Mutations in a minibinder against the bacterial acetolactate synthase small subunit

Target, the small subunit of bacterial acetolactate synthase: MSPTLHENLRPNKAIIRDAKRPVLRLLVRNHPGVMSHVCGLFARRAFNMEAILCLPVEDGEKSVILLLVDEDERLEQVIRQLEKLEDVLDITQEEDGHEAFEAMAEYLAAR

Starting binder: EIYEIENAEVYEEEENGYRILFVDFDDGRKMAAPIDNPNAFFGLSPKGKLSADDVLEVLELAKKAQ

Structure prediction before any mutation:
Amino acid sequence: MSPTLHENLRPNKAIIRDAKRPVLRLLVRNHPGVMSHVCGLFARRAFNMEAILCLPVEDGEKSVILLLVDEDERLEQVIRQLEKLEDVLDITQEEDGHEAFEAMAEYLAAR
Amino acid sequence: EIYEIENAEVYEEEENGYRILFVDFDDGRKMAAPIDNPNAFFGLSPKGKLSADDVLEVLELAKKAQ
Repeated sequence: MSPTLHENLRPNKAIIRDAKRPVLRLLVRNHPGVMSHVCGLFARRAFNMEAILCLPVEDGEKSVILLLVDEDERLEQVIRQLEKLEDVLDITQEEDGHEAFEAMAEYLAAR
Repeated sequence: EIYEIENAEVYEEEENGYRILFVDFDDGRKMAAPIDNPNAFFGLSPKGKLSADDVLEVLELAKKAQ
């Protein structure tokens, strides 16, 4: 078990503590390019993310993508476009998905 | 050494048997892309702005490192 935190390397927890920022959870087929297609939709709109996590699930045939995004009126539009992607199977907005991002922030800060 | 990203330190480490590409931007943004598992990615910005274009650049770099 690596050390959980260095004080000087700790990410700014204020980013993660704002529970008003939505967490977008995508269930996707684990095909090459799915990550690029999802990110491309955000990039084409200059829609910034705060954090992203992608992990394989279900024996690696699918992945879950968690996106921490700013509150933005365009989000509903982006969700509709993401739903059109062939490899995107499900999208939900979650208001309490921040724990995964906190764990990732600690992992990256320990670097 | 073939792979560079402007204003960032790029380095590879092995952790628990996985090769991982780490990118530490000068402004404090951090990304990790496992080279041997192209279906995983982590990215954070302490200042709340994580450009999707930068994520795409790191993903491309991790593919090339395979």

All structures and effects on binding described here came from computation rather than experiment.

The first trial made Asn39Met in a binder loop, where the asparagine rested against target Asn30. With Asn39Met, the binder was expected to bind about as tightly as before. Methionine kept that contact, while binder Phe42 lost its contact with target Tyr107. The more hydrophobic side chain found no new partner, and the starting design was retained.

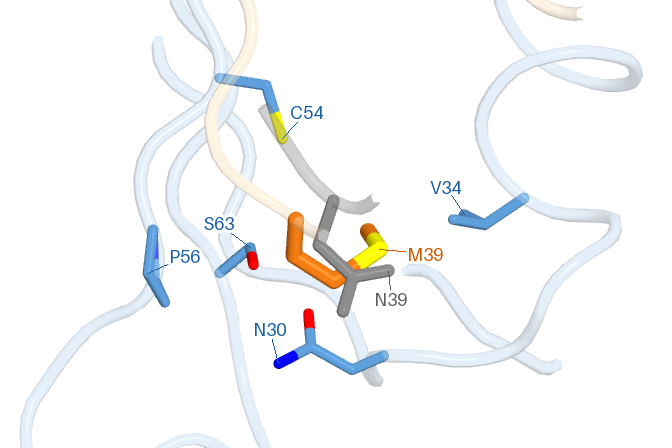
Asn39Met near target Asn30, Val34 and Pro56, with the old side chain in gray, the new one in orange and target residues in blue. Throughout, dashed lines are the polar contacts of just the one model drawn; only those that persist from model to model count as bonds in the text.

Trial 2 made Glu15Lys in the binder's first strand. The glutamate lay against target Tyr107, hydrogen-bonded to it and formed a salt bridge with target Arg111. The predicted result was essentially unaltered binding. Lysine gave up these interactions and only grazed Arg111, while binder Phe42 exchanged target Leu55 and Tyr107 for Leu108. The glutamate's contacts thus seemed dispensable here, but the mutation was not kept.

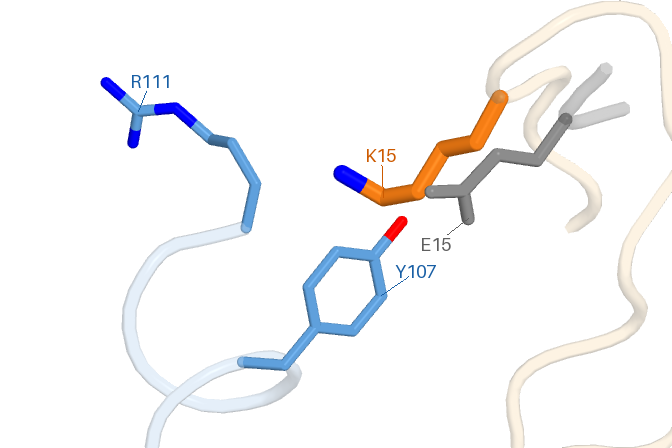
Glu15Lys with target Tyr107 and Arg111.

Trial 3 made Gly43Arg in the binder's fourth strand, where the glycine formed a backbone-to-backbone hydrogen bond with target Ile52. The substitution greatly reduced predicted affinity, and the variant could not be placed reliably on the target. A long, charged side chain probably did not fit where the strands of the two proteins paired. Gly43 stayed.

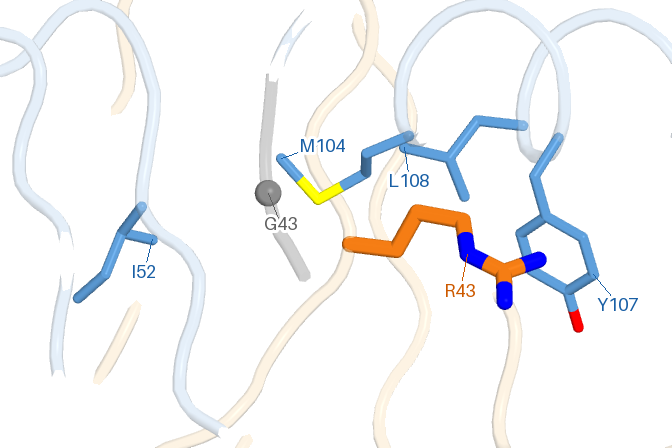
Gly43Arg, overlaid on the earlier design's pose, with target Ile52, Met104, Tyr107 and Leu108.

Trial 4 combined Glu15Gln with Leu56Arg. Binder Glu15 engaged target Tyr107 and Arg111, and Leu56, in the binder's helix, sat against target Ser36 and Cys39. The pair was computed to be affinity-reducing and was discarded. No dependable binding geometry emerged. Since position 15 had tolerated lysine, a charge at the contact between helices was the likelier cause, although the two mutations were not separated.

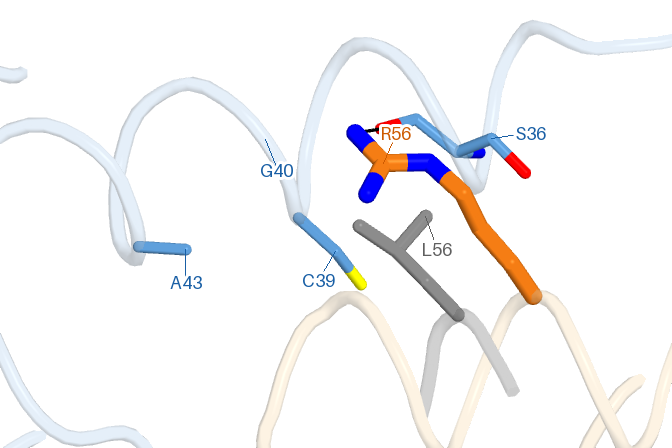
Leu56Arg with target Ser36, Cys39, Gly40 and Ala43.

Trial 5 made Lys30Arg in the binder's third strand, where the lysine leaned on target Leu108. Lys30Arg weakened predicted binding relative to the starting design and was set aside. The arrangement of the complex became uncertain, leaving no contacts to explain why a mutation that preserved the charge was unfavorable in this background.

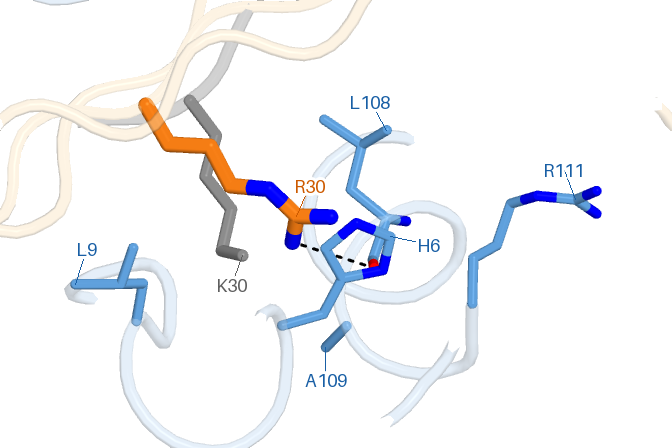
Lys30Arg with target Leu108, Ala109 and Arg111.

Trial 6 made Asp53Glu in the binder's helix, at a residue that only brushed target Ala43. With Asp53Glu, the binder's modelled hold on the target was about unchanged. Glutamate made no persistent target contact, though binder Asn39 gained a hydrogen bond to the backbone of target His31. Position 53 appeared too peripheral for a slightly longer acid to matter, and aspartate remained.

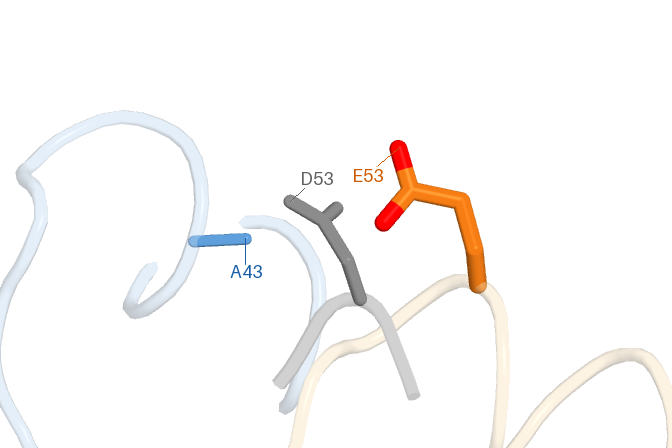
Asp53Glu with target Ala43.

Trial 7 paired Phe42Trp and Gly43Val in the binder's fourth strand. Phe42 contacted target Leu53, Leu55, Met104 and Tyr107, and Gly43 paired with the backbone of target Ile52. With both mutations, the binder was expected to bind less tightly, and its position on the target was unresolved. Added bulk at either residue may have crowded the paired strands. Neither was kept.

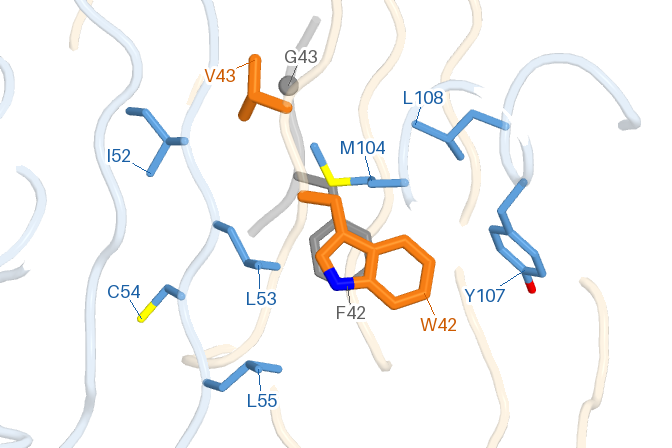
Phe42Trp and Gly43Val with target Ile52, Leu53, Leu55, Met104 and Tyr107.

Trial 8 combined Glu15Thr with Pro46Arg. Binder Glu15 interacted with target Tyr107 and Arg111, whereas Pro46, in a binder loop, scarcely reached target Asn12. Together they produced weaker predicted binding and were dropped. The model gave no trustworthy complex. Losing proline's restraint on the loop was one possible cause, but the effect could not be assigned to either mutation.

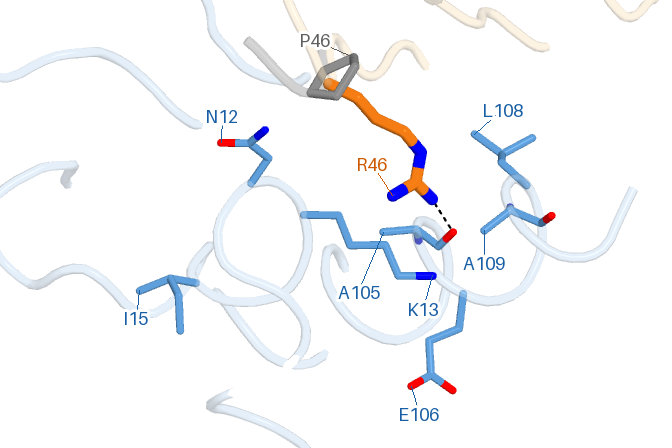
Pro46Arg with target Asn12, Lys13, Ile15 and Ala105.

Trial 9 made Lys30Ile, replacing the binder lysine that lay against target Leu108. The substitution reduced predicted affinity and left the binding mode undefined. Although isoleucine might seem a natural partner for leucine, its short, branched side chain may have lacked the necessary reach. The starting design remained the best design so far.

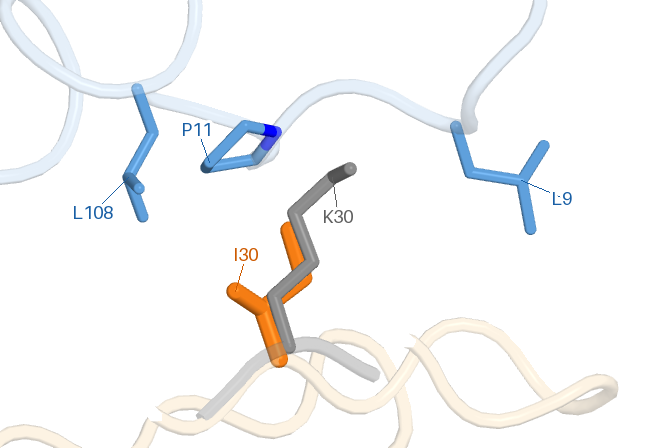
Lys30Ile with target Leu9, Pro11 and Leu108.

Trial 10 made Phe42Met. The binder's aromatic ring sat between Leu53 and Leu55 on one side and Met104 and Tyr107 on the other, all target residues. The mutation was computed to be strongly affinity-enhancing. Methionine settled against Met104, Tyr107 and Leu108 of the target helix. A flexible, unbranched side chain plausibly fitted this hydrophobic site with less strain than a rigid ring. The variant became the best design so far.

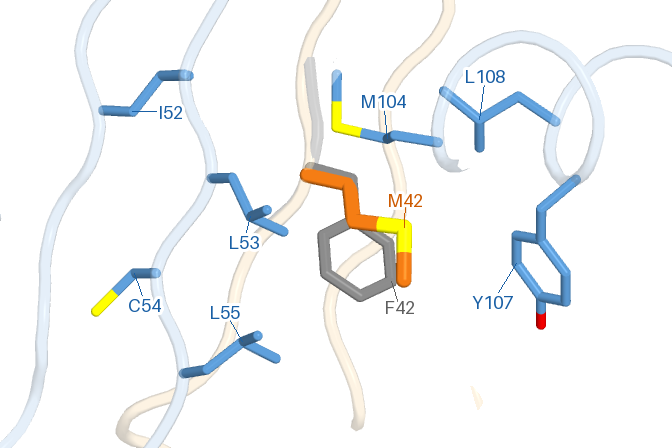
Phe42Met with target Leu53, Leu55, Met104, Tyr107 and Leu108.

Trial 11 added Asn37Thr to that design, at a binder loop residue in marginal contact with target Pro56. Asn37Thr improved predicted binding and was carried forward. Threonine packed against Pro56, probably because its methyl group suited the nonpolar ring better than an amide did. Other contacts shifted too. Binder Asn39 moved its packing from target Asn30 to Met35 and lost a backbone hydrogen bond to target Ser63, and binder Met42 lost contact with target Leu108.

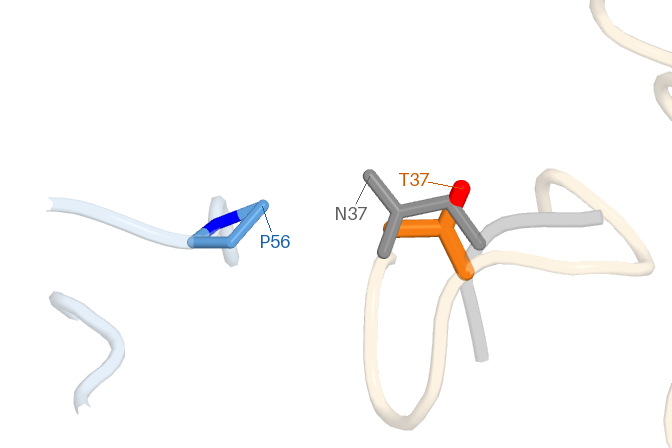
Asn37Thr with target Pro56.

Trial 12 combined Lys30Arg with Leu44Ile. In the best design so far, binder Lys30 touched target Leu108, and Leu44, in the fourth strand, touched target Ala105. With the pair, the predicted hold on the target was about the same. Arginine kept the Leu108 contact and hydrogen-bonded to that residue's backbone, while isoleucine met target Ile15, Ala51 and Met104. These new contacts brought no evident net benefit, and the pair was not adopted.

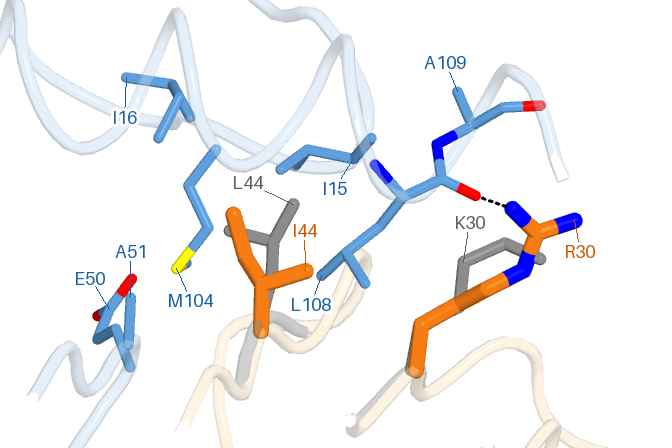
Leu44Ile and Lys30Arg with target Ile15, Ala51, Met104 and Leu108.

Trial 13 combined Lys30Pro with Gly48Glu. Binder Lys30 rested on target Leu108, and Gly48, in a binder loop, lightly touched target Met49 and Glu50. With these mutations, the binder was expected to bind far less tightly, and no reliable placement was found. Proline lacks the amide hydrogen used in strand pairing, and glutamate cannot easily adopt some loop conformations open to glycine, so either could have distorted the binder. Both were rejected.

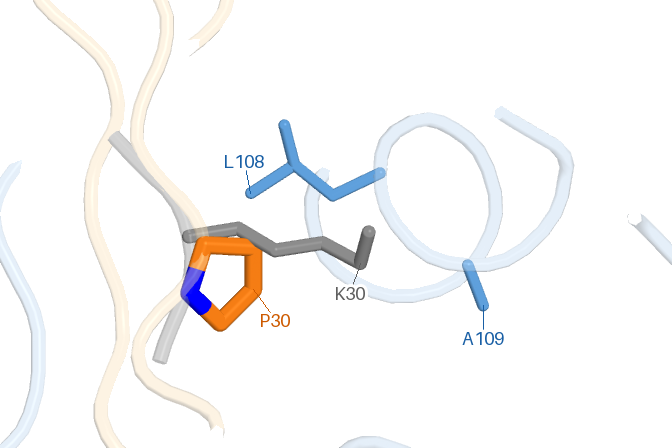
Lys30Pro with target Leu108 and Ala109.

Trial 14 made Ala32Arg in the binder's third strand, where alanine just reached target Leu108. The mutation produced much weaker predicted binding and was not kept. Arginine packed against Leu108, binder Lys30 gained hydrogen bonds to the backbones of target Leu108 and Arg111, and binder Leu44 met target Met104. However, binder Glu15 and Phe22 both lost their packing against target Tyr107. The large cation may have disturbed the seating of the target helix, at a cost the added contacts did not repay.

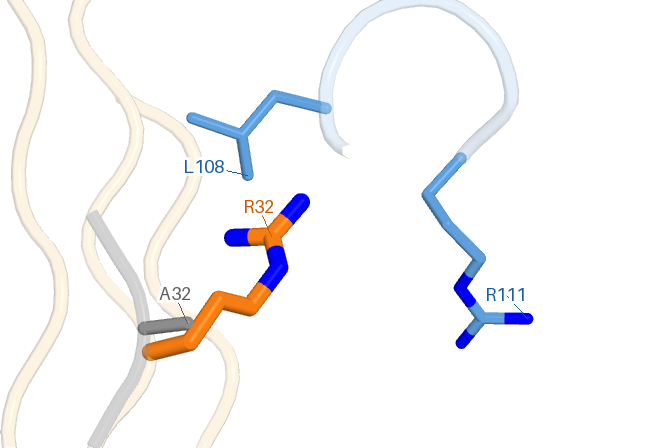
Ala32Arg with target Leu108 and Arg111.

Trial 15 made Leu44Ile alone, at the binder leucine that contacted target Ala105. The substitution was roughly neutral with respect to predicted affinity. Isoleucine retained Ala105 and also reached target Ala51 and Met104, suggesting that this nonpolar patch accepted either isomer. Leucine remained in place.

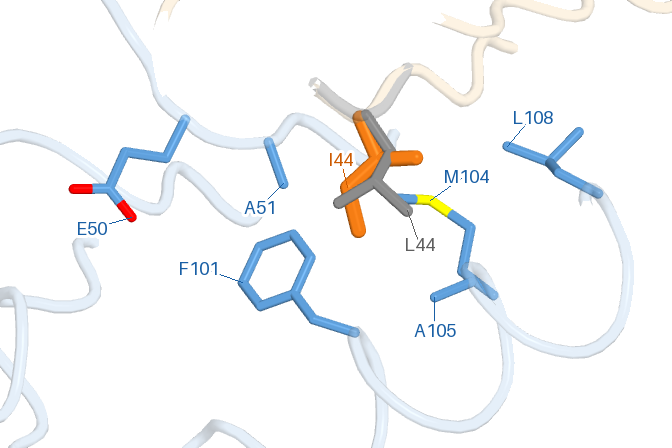
Leu44Ile with target Ala51, Met104 and Ala105.

Trial 16 combined Lys30Arg with Glu57Lys. Binder Lys30 lay against target Leu108, while Glu57, in the binder's helix, had no lasting target contact. The pair was computed to be affinity-enhancing, and both mutations entered the best design so far. Arg30 packed against Leu108 and hydrogen-bonded to its backbone, whereas Lys57 stayed off the interface. Binder Asn39 gained a hydrogen bond to the backbone of target Met35, and the backbone of binder Gly48 gained one to target Asn48. Arginine alone could not be credited, since it had been unfavorable in trial 5 and had made the same contacts without benefit in trial 12. Its effect seemed to depend on the surrounding sequence, and Lys57 may have contributed indirectly.

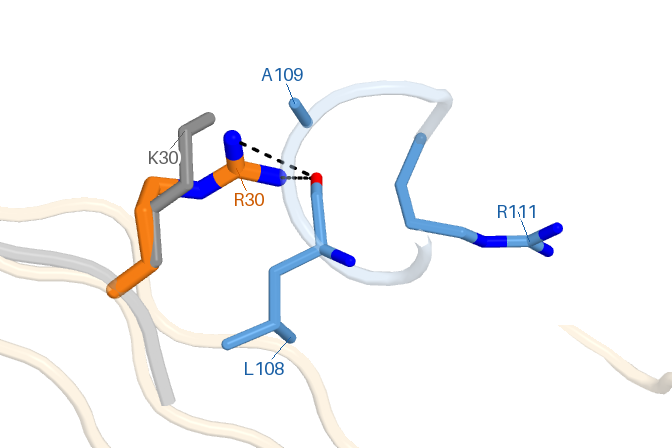
Lys30Arg with target Leu108, Ala109 and Arg111.

Trial 17 made Ala40Val in a binder loop, where alanine grazed target Cys54. Ala40Val weakened predicted binding. Valine reached target Pro56, but binder Thr37 lost its own contact with that proline, and binder Asn39 lost its hydrogen bond to the backbone of target Met35. The larger side chain apparently displaced its neighbors in the loop, and alanine was retained.

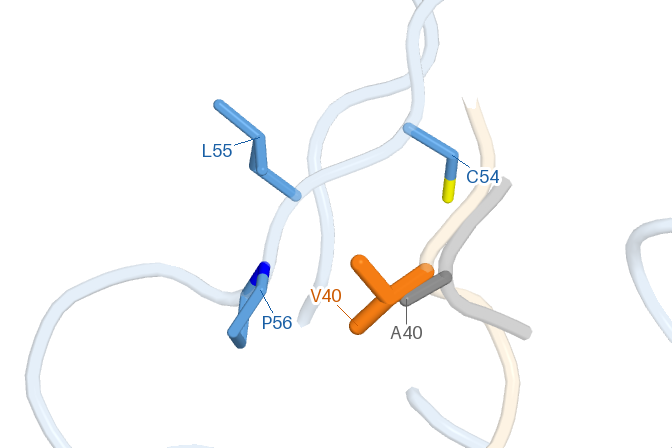
Ala40Val with target Cys54, Leu55 and Pro56.

Trial 18 made Arg29Gln at a residue of the binder's third strand that did not steadily touch the target. With Arg29Gln, the modelled hold on the target was essentially unchanged. Glutamine also stayed clear of the interface, which probably explained why removing the charge mattered so little. The mutation was not carried forward.

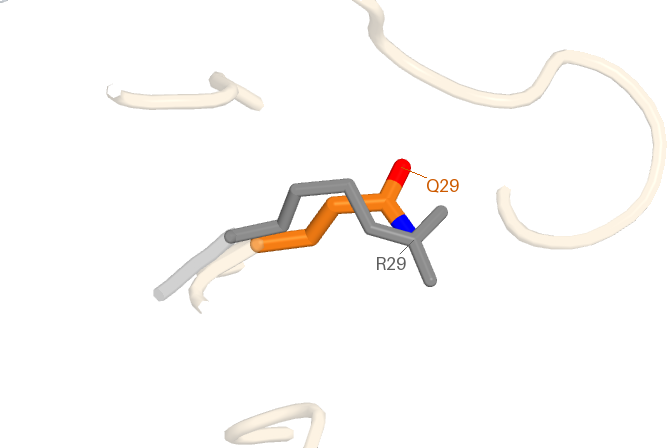
Arg29Gln, with no target residue near enough to be drawn.

Trial 19 made Asn39Phe. In the best design so far, this binder asparagine hydrogen-bonded to target Asn30 and to the backbones of target His31, Val34 and Met35, and it packed against the latter two. With Asn39Phe, the binder was expected to bind far less tightly, and the complex could not be modelled with confidence. Phenylalanine could not supply the amide's hydrogen bonds, and its rigid ring may have been too bulky. Flexible methionine had been tolerated here, but before this network had formed. Asn39 was retained.

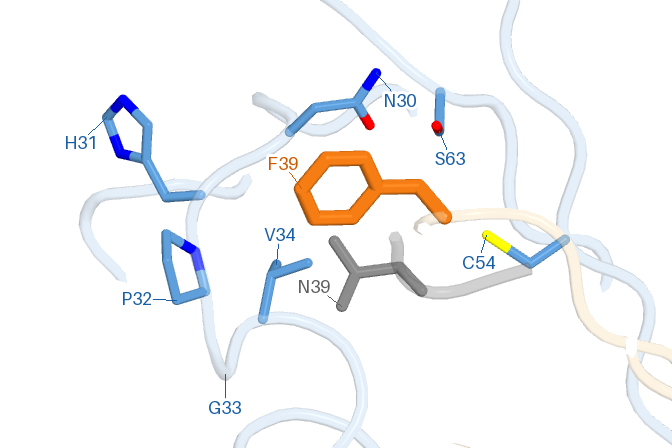
Asn39Phe with target Asn30, His31, Pro32, Gly33 and Val34.

The best design overall came from trial 16 and carried Lys30Arg, Asn37Thr, Phe42Met and Glu57Lys. It was predicted to bind far better than the starting design, with a confidently modelled interface.

Final binder: EIYEIENAEVYEEEENGYRILFVDFDDGRRMAAPIDTPNAFMGLSPKGKLSADDVLKVLELAKKAQ

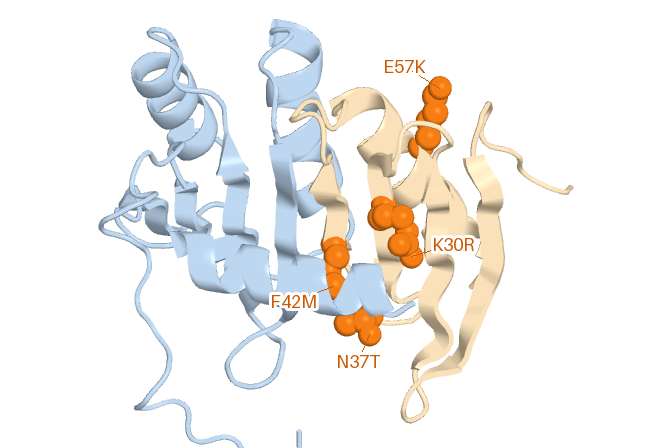
The final complex, with the target in pale blue, the binder in pale orange and the side chains that differ from the start as orange spheres.

Taken together, the predictions favored a binder that paired its backbone with the target's strand and covered the hydrophobic surface on either side. Binder Phe41, Gly43, Ser45 and Leu50 hydrogen-bonded, backbone to backbone, with target Cys54, Ile52, Glu50 and Met49, respectively. On one side, binder Phe41, Ala52, Val55, Leu56 and Leu59 covered the target helix spanning Met35 to Ala43. On the other, binder Met42 and Leu44 met the target helix bearing Met104 and Tyr107, with binder Arg30 against target Leu108. Binder Glu13 and Glu15 formed salt bridges with target Arg111, although that of Glu15 appeared dispensable in the starting design.

The clearest predicted preference was for a flexible hydrophobic side chain, methionine, at binder position 42. The models also favored glycine at 43, leucine or isoleucine at 44, threonine at 37, a small residue at 40 and a hydrogen-bonding asparagine at 39. Position 30 suited a long, basic side chain, with the choice between lysine and arginine depending on context. The predictions argued against added bulk at positions 32, 40 and 43 and an aromatic ring at 39. Less certainly, because they were tested only in pairs, they also disfavored proline at 30, tryptophan at 42, glutamate at 48 and arginine at 46 or 56.